# Reading a nanobody interface on FliT, swap by swap

The target is flagellar protein FliT from a Vulcanimicrobiota bacterium; the sequence may be one domain of it. The binder is a nanobody, numbered sequentially along its chain.

Target, FliT: MLPSDSPARSAALAEIGALESSCAELEAALQEHDWERLDTAIGTARRITHALEKELEREDLDRDEAFDDFVRERLERIHAIRDRQIVRLSAYHEELGERLKTFVKFKAYARSIGANSIPPRRAGLDSQQ

Starting nanobody: DVQLVESGGGSVQAGGSLRLSCAASGKSISTYTMGWFRQAPGKEREGVAAGFSETGSTYYADSVKGRFTVSLDNAENTVYLQMNSLKPEDTALYYCAAAPLEVLSTLKPKLYFYWGQGTQVTVSS

Folding the sequences together gives this model.
């Protein structure tokens, strides 16, 4: 791994790799129209995003320009994939699309009411199916 | 890549107002987390305000809540910081920043990967 030869760099890059894998999982669930699998994949992606933020904030992470460029390029690819996935998901399932868009807002809401209290509106199309 | 250029800084008396602008180019800000940071001489850079255009979510440091407002204009690809009731302790170099990841710790500078060069705000008594 070119930009990493330390445990701290490896941990951050592992979380980026996990986030890339979560994009592939979301893509597969979208192609199958598997709404429960989508809901699970969105939750997993949010947990990985939080873990990545903690790794990037570590004081013992040496973040030179080359490392940051490498991370930025990978995050840009993830961002582009998610942007396309949000558009497709919003066309099929408005509630799940909004959850993908609002990771920060949704997580703040979940913390305020407890994680197991998140509303289970898996079929929340505004057309009432 | 995203390029960010701040403007609107200047000198103002305490109690006055300023509006900072951050013009972005290269990519649309609509799916980025956009943040405002500031650094006073001899102090660490601190988060001031942040916004995420897709949800309209905004976040503020406690020291500026109720006085500062961040807004995003997707059509102009520009982020604004309206600063009211300015105090001498608001004197600092103000930076615009962007993150391609939707971030939960929106006022943490290490999560932002694009930075402007800053605009000076000076508030005199």
């Amino acid at each position: 791994m070119l930009p990493s030869d330390s445990p701290a760099r490896s941990a951050a890059l592992a979380e980026i790799g996990a986030l890339e894998s979560s994009c592939a999982e979301l893509e597969a669930a979208l192609q199958e129209h598997d709404w429960e699998r989508l809901d699970t994949a969105i939750g997993t992606a949010r947990r990985i995003t939080h873990a990545l933020e903690k790794e990037l904030e570590r004081e013992d992470l040496d973040r030179d320009e080359a490392f940051d460029d490498f991370v930025r390029e990978r995050l840009e690819r993830i961002h582009a994939i998610r942007d396309r996935q949000i558009v497709r998901l919003s066309a099929y399932h408005e509630e799940l699309g909004e959850r993908l868009k609002t990771f920060v807002k949704f997580k703040a809401y979940a913390r305020s009411i407890g994680a197991n209290s998140i509303p289970p509106r898996r079929a929340g199309l505004d057309s009432q199916q | 890549d995203v390029q960010l250029v701040e403007s609107g800084g200047g000198s103002v008396q305490a109690g006055g107002s300023l509006r900072l602008s951050c013009a972005a180019s290269g990519k649309s800000i609509s799916t980025y987390t956009m943040g405002w940071f500031r650094q006073a001489p001899g102090k660490e850079r601190e988060g001031v305000a942040a916004g995420f255009s897709e949800t309209g979510s905004t976040y503020y440091a406690d020291s500026v809540k109720g006085r500062f407002t961040v807004s995003l204009d997707n059509a102009e690809n520009t982020v604004y910081l309206q600063m009211n009731s300015l105090k001498p302790e608001d004197t600092a170099l103000y930076y615009c920043a962007a993150a391609p990841l939707e971030v939960l710790s929106t006022l943490k500078p290490k999560l932002y990967f694009y930075w402007g060069q800053g605009t000076q705000v000076t508030v005199s008594s």

Every structure here is computed, and every statement about binding is a computer's prediction, not a laboratory result.

The site lies mostly on FliT's helices. Target residues L52, L56, V71 and L75 offer greasy surface, surrounded by acids (E53, E57, E76) and bases (R63, R72), with H79 further along. The nanobody's CDR3 does most of the work: F113 rests on L56, V71, R72 and L75, L111 on E53, L56 and E57, and Y114 on R72 and E76. From CDR1, K27 forms a salt bridge with E76, Y32 hydrogen-bonds to E76, and T31 hydrogen-bonds to H79.

## P100H

What happens when P100, near the start of CDR3, becomes histidine, trading a rigid ring for an aromatic one that can hydrogen-bond?

The swap is predicted to leave affinity about where it was, so P100 stays. Proline touches target L75 and E76; histidine keeps both, reaches H79 and adds hydrogen bonds to E76 and, through its backbone, to H79. But the pose shifts, and T31, Y32 and E102 each lose a packing contact. The gains and losses probably offset each other.

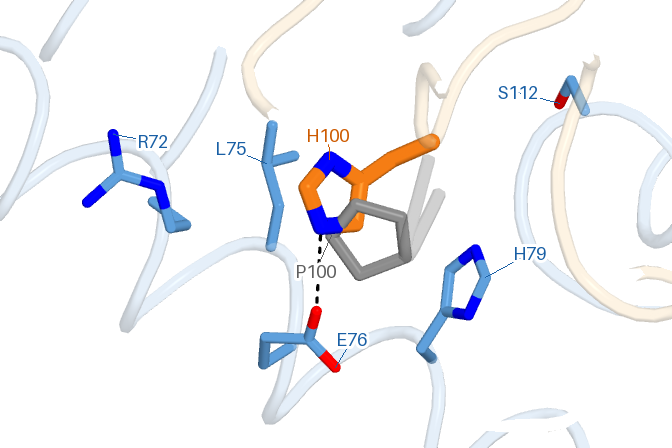
P100H in close-up, with the old side chain gray, the new one orange and target residues including L75, E76 and H79 blue. Here and below, any dashes link polar atoms that lie close in one sampled model; a bond that most other predictions lack is treated as absent in the text.

## P100N, E102Y and L111D

Now three CDR3 positions change together: P100 to asparagine, E102 to tyrosine, and L111 to aspartate. How does the design respond?

It is expected to lose a great deal of affinity, and none of the three is kept. The model offers no reliable placement for this variant, so only the old contacts can be read. L111 lies against target E53, L56 and E57; an acid there would plausibly meet like charge. P100 and E102 change too, so the blame cannot be assigned.

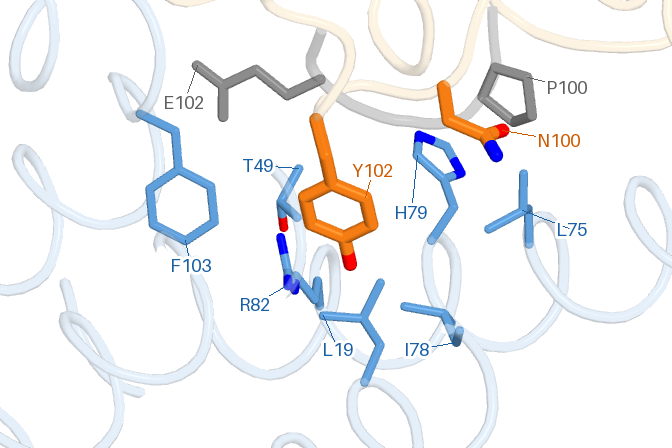
E102Y and P100N laid onto the earlier design's pose, near target residues L75, H79 and F103.

## K27Y and L101S

What if CDR1's K27 becomes tyrosine while CDR3's L101 becomes serine?

Binding is predicted to weaken severely, and both positions revert. K27 is the partner in a salt bridge with target E76, and tyrosine carries no positive charge to replace it. L101 only grazes L19 and L75, so its shortening looks less costly on paper. Still, the pair was never separated, and the variant's own pose is too uncertain to settle the matter.

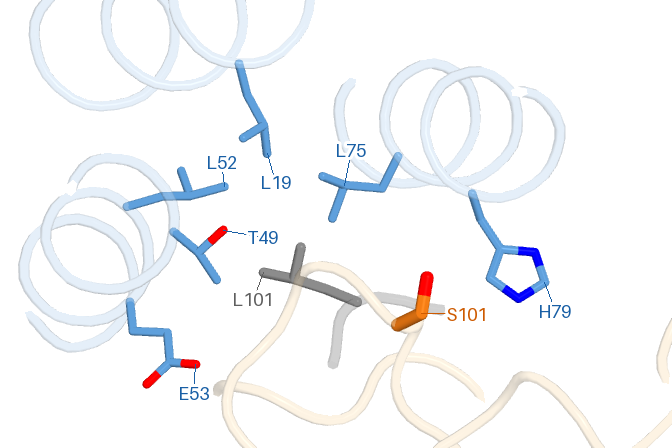
L101S laid onto the earlier design's pose, near target residues L19, E53 and L75.

## F113Y

F113 sits deep in the CDR3 contact. Tyrosine has the same ring plus one hydroxyl. Does that small addition matter?

Yes: this single swap is predicted to weaken binding, and phenylalanine remains. F113 packs against target L56, V71, R72 and L75, a mostly greasy patch. The likely problem is a polar group placed where the surroundings favor bare hydrocarbon, though the new ring's position is not modelled confidently.

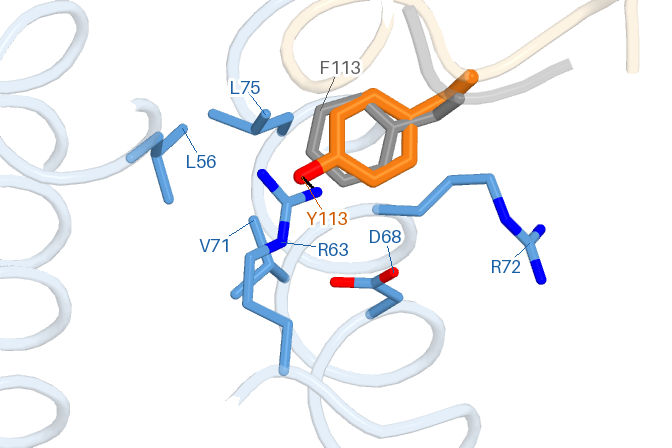
F113Y in close-up, with target residues L56, V71, R72 and L75.

## Y32N, E102D and K110R

Here CDR1's Y32 becomes asparagine, and in CDR3 E102 shortens to aspartate and K110 becomes arginine. Two of the three keep their charge. Is that enough?

The trio is expected to reduce affinity, so the best design so far is unchanged. Y32 loses its aromatic ring, which had packed on target E76 and H79 alongside a hydrogen bond to E76. That may be the larger loss, since the other swaps are milder, but they were not tested apart. K110 had lain on E57, and E102 on V104; their replacements have no trustworthy pose.

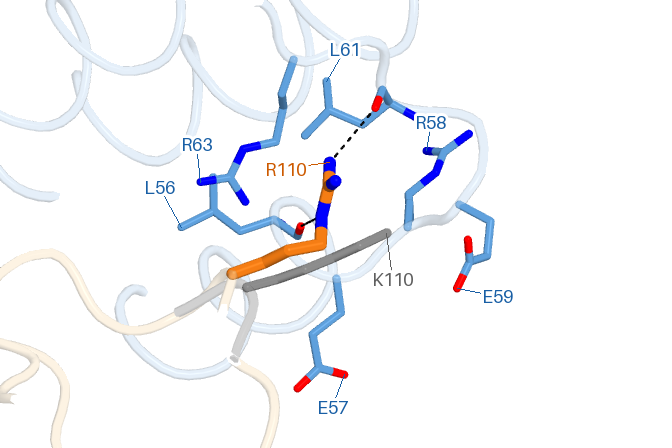
K110R in close-up, with target residues E57, R58 and R63.

## L101T and K110I

What if L101 becomes threonine, smaller and more polar, while K110 becomes isoleucine, greasy and uncharged?

Affinity is predicted to fall steeply, and neither swap is carried forward. K110 packs on target E57, and its backbone hydrogen-bonds to R63. Isoleucine gives up the positive charge that suits an acidic neighbor, a plausible cost. L101 makes only faint contact at this stage, but its share in the loss is unknown.

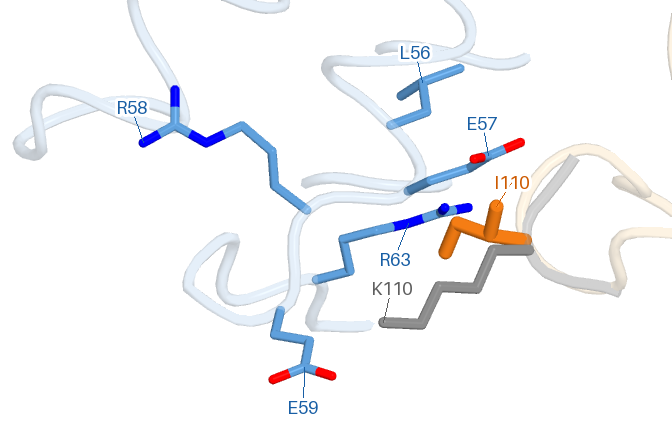
K110I laid onto the earlier design's pose, near target residues E57 and R63.

## T31S

Serine keeps threonine's hydroxyl and drops its methyl group. Does T31 in CDR1 need that methyl?

Apparently not: the predicted affinity barely moves, and threonine stays by default. S31 still packs on target H79 and hydrogen-bonds to it, though the backbone hydrogen bond disappears, as does L104's packing on K107. The retained hydroxyl probably explains why so little changes.

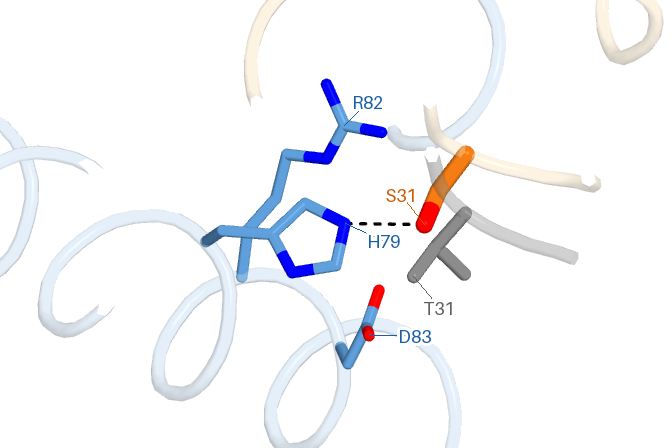
T31S in close-up, with target residues H79, R82 and D83.

## Y32S, E102W and K110H

Three positions change again: Y32 to serine, E102 to tryptophan, K110 to histidine. Can a large new ring at 102 make up for a lost one at 32?

This design is predicted to bind far more weakly, and all three swaps are dropped. Serine is too small to reproduce Y32's packing on target E76 and H79, which is a reasonable suspicion rather than a finding. Tryptophan at 102 replaces an acid that touched V104, and histidine replaces the lysine beside E57. No dependable pose shows how they sit.

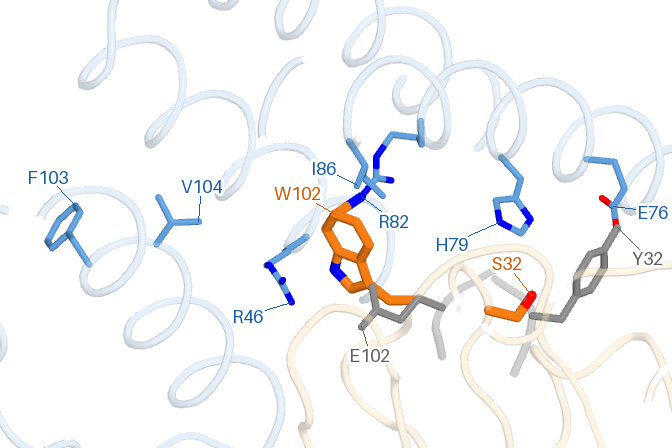
E102W and Y32S in close-up, with target residues E76, H79 and V104.

## L101W and V103L

L101 becomes tryptophan, much larger and aromatic, and V103 grows slightly to leucine. Is there room for more bulk in this stretch of CDR3?

Together they are predicted to strengthen binding, and both are carried forward. L101 had only brushed the target; W101 packs on T49, E53 and L75 and hydrogen-bonds to E53. L103 still only grazes E53, as V103 did. The new tryptophan contacts plausibly outweigh packing lost by T31, E102 and L104 as the pose shifts, though the pair was not split.

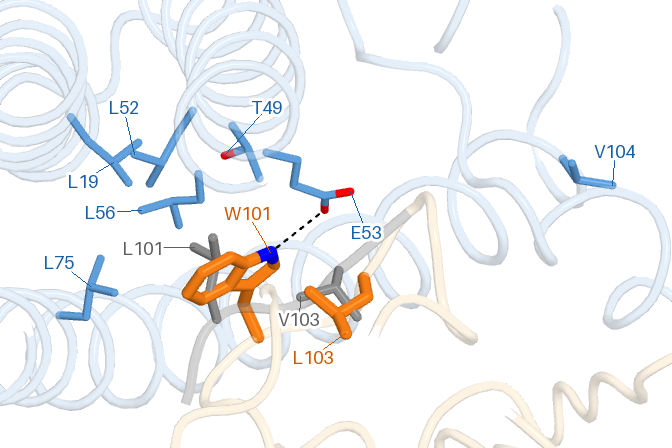
L101W and V103L in close-up, with target residues T49, E53 and L75.

## P100H, beside W101

The histidine swap returns, now next to W101 and L103. Does the new setting change its effect?

It does: P100H is now expected to enhance affinity, and H100 joins the best design so far. In this pose P100 touches only target H79, whereas H100 packs on L75, E76 and H79 and adds a backbone hydrogen bond to H79. W101 also gains L52, and T31 gains contact with D83, while Y32 loses its packing on E76. This time the broader contact seems to come at a smaller price.

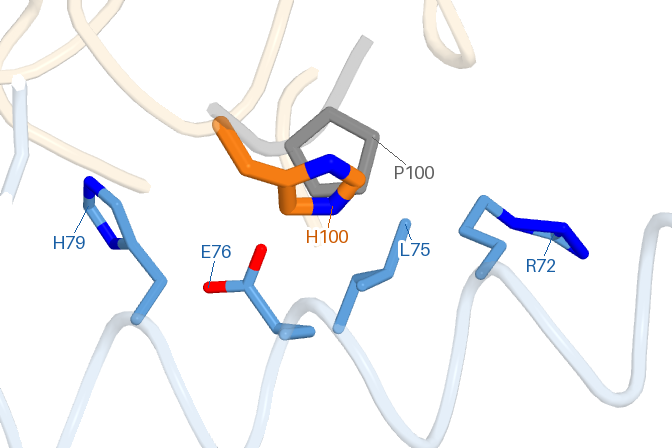
P100H in close-up, with target residues L75, E76 and H79.

## Y114Q

Y114, late in CDR3, becomes glutamine, which can hydrogen-bond but has no ring. Is the ring needed?

In this design it seems so, because the swap is predicted to weaken binding drastically. Tyrosine is kept. Y114 packs on target R72 and hydrogen-bonds to E76; glutamine offers less flat surface to lay on R72. That is a modest reason for so large a drop, and the variant's uncertain pose adds nothing firmer.

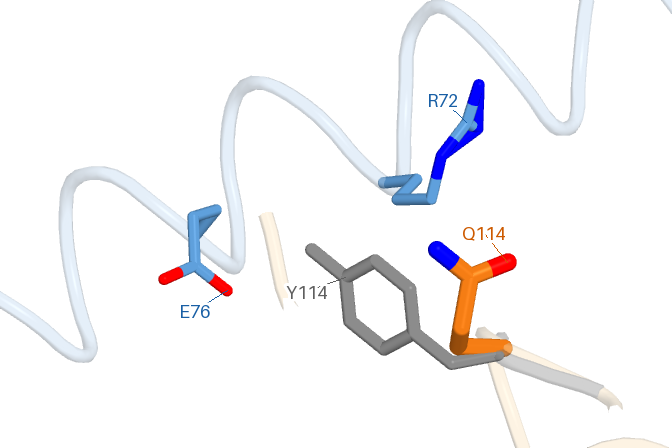
Y114Q laid onto the earlier design's pose, near target residues R72 and E76.

## L104E, T106P and K108R

Three CDR3 swaps arrive together: greasy L104 becomes glutamate, T106 becomes proline, and K108 becomes arginine. What does the acid do so close to target E53?

The set is predicted to improve binding, and all three swaps are carried forward. E104 keeps the packing on H50 and the backbone hydrogen bond to E53, and adds a hydrogen bond to H50, although its charge does sit near E53's. R108 packs on E57 as K108 did, and position 106 has no steady contact either way. The polar link to H50 may help, but the contacts do not show which swap matters most.

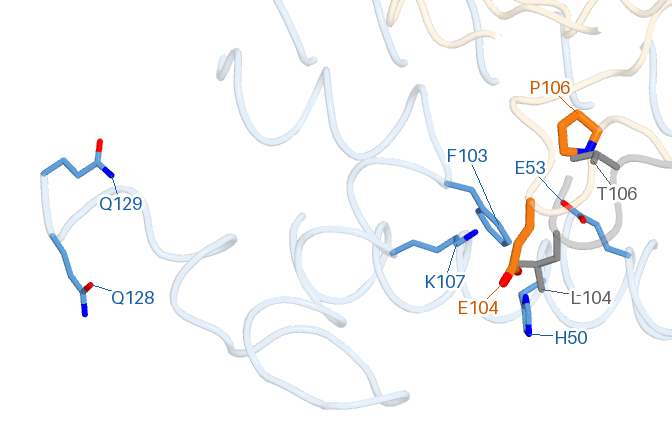
L104E and T106P in close-up, with target residues H50, E53 and K107.

## T31S and Y114Q

Serine at 31 and glutamine at 114 are now tried together on the updated design. Do they behave as before?

Predicted affinity stays about level, so neither is adopted. S31 keeps both hydrogen bonds to target H79 and adds one to D83. Q114 barely reaches R72 and E76, while W101 gains packing on L56. These gains may cover the weaker contact at 114, even with D1 now placing its negative charge near E76.

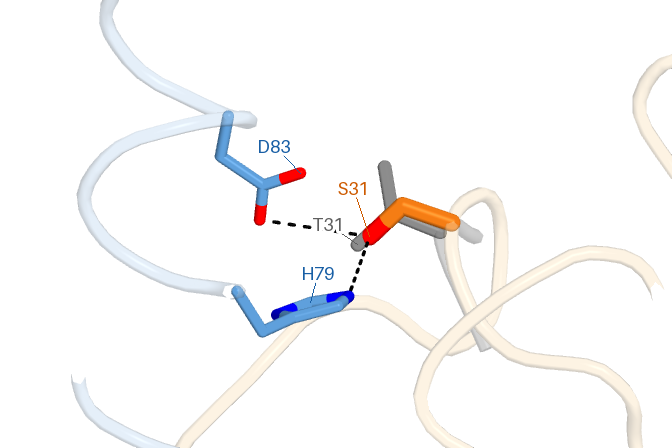
T31S in close-up, with target residues H79 and D83.

## Y114Q, alone again

What if glutamine replaces Y114 by itself in this same design?

The effect is predicted to be negligible, unlike the steep loss seen before the swaps at 104, 106 and 108. Y114 remains. Its hydrogen bond to E76 and packing on R72 fade to a light touch, but W101 gains L56 and S105 regains a backbone hydrogen bond to E53. Those additions plausibly compensate, so the cost of losing this ring depends on the rest of the loop.

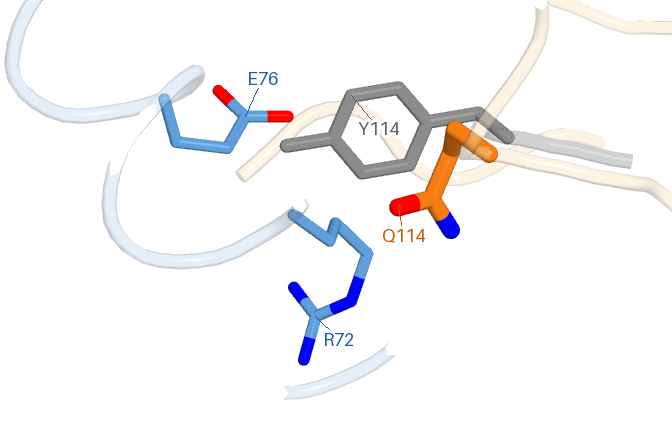
Y114Q in close-up, with target residues R72 and E76.

## S28T, T31S and Y114Q

Adding S28T, a methyl group in CDR1, to the previous pair gives a triple. Does the extra methyl contribute?

No clear change in affinity is expected, and the best design so far stands. Residue 28 has no steady target contact before or after, which fits its apparent silence. S31 again bonds to H79 and D83, and Q114 just brushes R72.

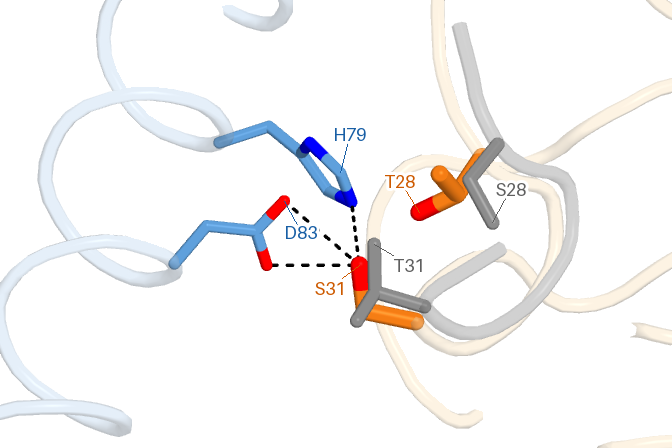
T31S and S28T in close-up, with target residues H79 and D83.

## L103G, F113G and Y114W

Two side chains are stripped to glycine, at 103 and 113, while Y114 grows to tryptophan. Can the larger ring cover the gaps?

The design is predicted to lose most of its binding strength, and nothing is kept. F113 now packs on target L56, R63, D68, V71, R72 and L75, and glycine has no side chain to fill that space. This is the likeliest cause, but L103 also gives up its contact with E53, and tryptophan's own effect stays hidden.

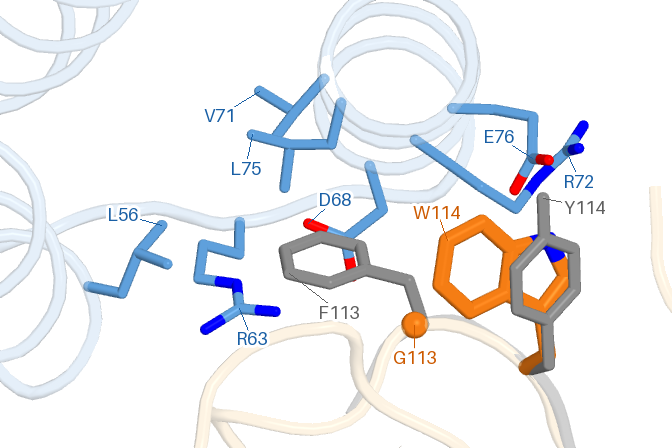
F113G and Y114W laid onto the earlier design's pose, near target residues L56, V71, R72 and L75.

## E102Q, K110Q and F113H

Finally, E102 and K110 both become glutamine, losing their charges, and F113 becomes histidine. Will a more polar ring serve at 113?

Affinity is expected to drop sharply, and all three revert. Histidine is still aromatic, but it is more polar than phenylalanine and so probably suits the greasy patch poorly. K110Q also removes the positive charge beside target E57, and E102Q the negative charge near T102, so the loss remains shared among three suspects.

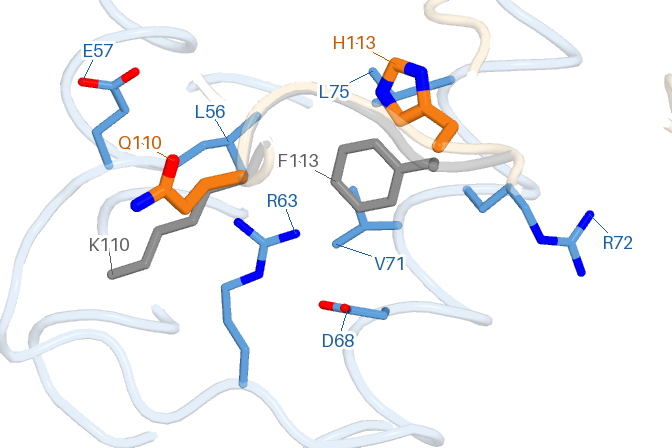
F113H and K110Q laid onto the earlier design's pose, near target residues L56, E57, V71 and L75.

## The design that remains

The overall best carries P100H, L101W, V103L, L104E, T106P and K108R, and is predicted to bind far more strongly than the start.

Final nanobody: DVQLVESGGGSVQAGGSLRLSCAASGKSISTYTMGWFRQAPGKEREGVAAGFSETGSTYYADSVKGRFTVSLDNAENTVYLQMNSLKPEDTALYYCAAAHWELESPLRPKLYFYWGQGTQVTVSS

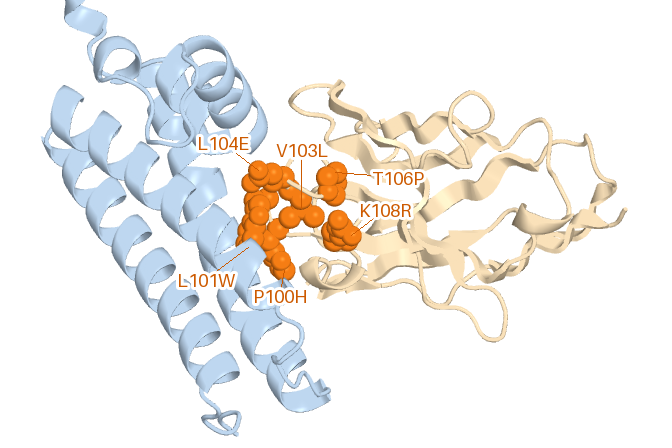
The whole final complex, with the target pale blue, the binder pale orange and the side chains that differ from the start shown as orange spheres.

## What this target wants from a binder

The predictions favor a greasy aromatic anchor at binder position 113, set against target L56, V71, R72 and L75. Phenylalanine is the best seen: tyrosine alone weakens binding, and histidine and glycine appear only in combinations that fail badly.

At 101, a broad aromatic looks useful across T49, L52, E53 and L75, though tryptophan came with V103L. At 100, histidine pays off beside W101 but not before it. At 104, glutamate is tolerated and may help through H50, with two other swaps sharing the credit.

Near E57, a positive side chain at 110 is the cautious choice. Every replacement there, even arginine, came in a losing group, so none is condemned alone. The same caution favors keeping Y32, E102 and L111. Position 31 accepts threonine or serine, since both keep the hydroxyl near H79. Tyrosine at 114 is the safer choice, although glutamine becomes neutral in the later design.

What to avoid, then, is polarity or empty space at 113 and, more tentatively, acid at 111 or the loss of positive charge beside E57.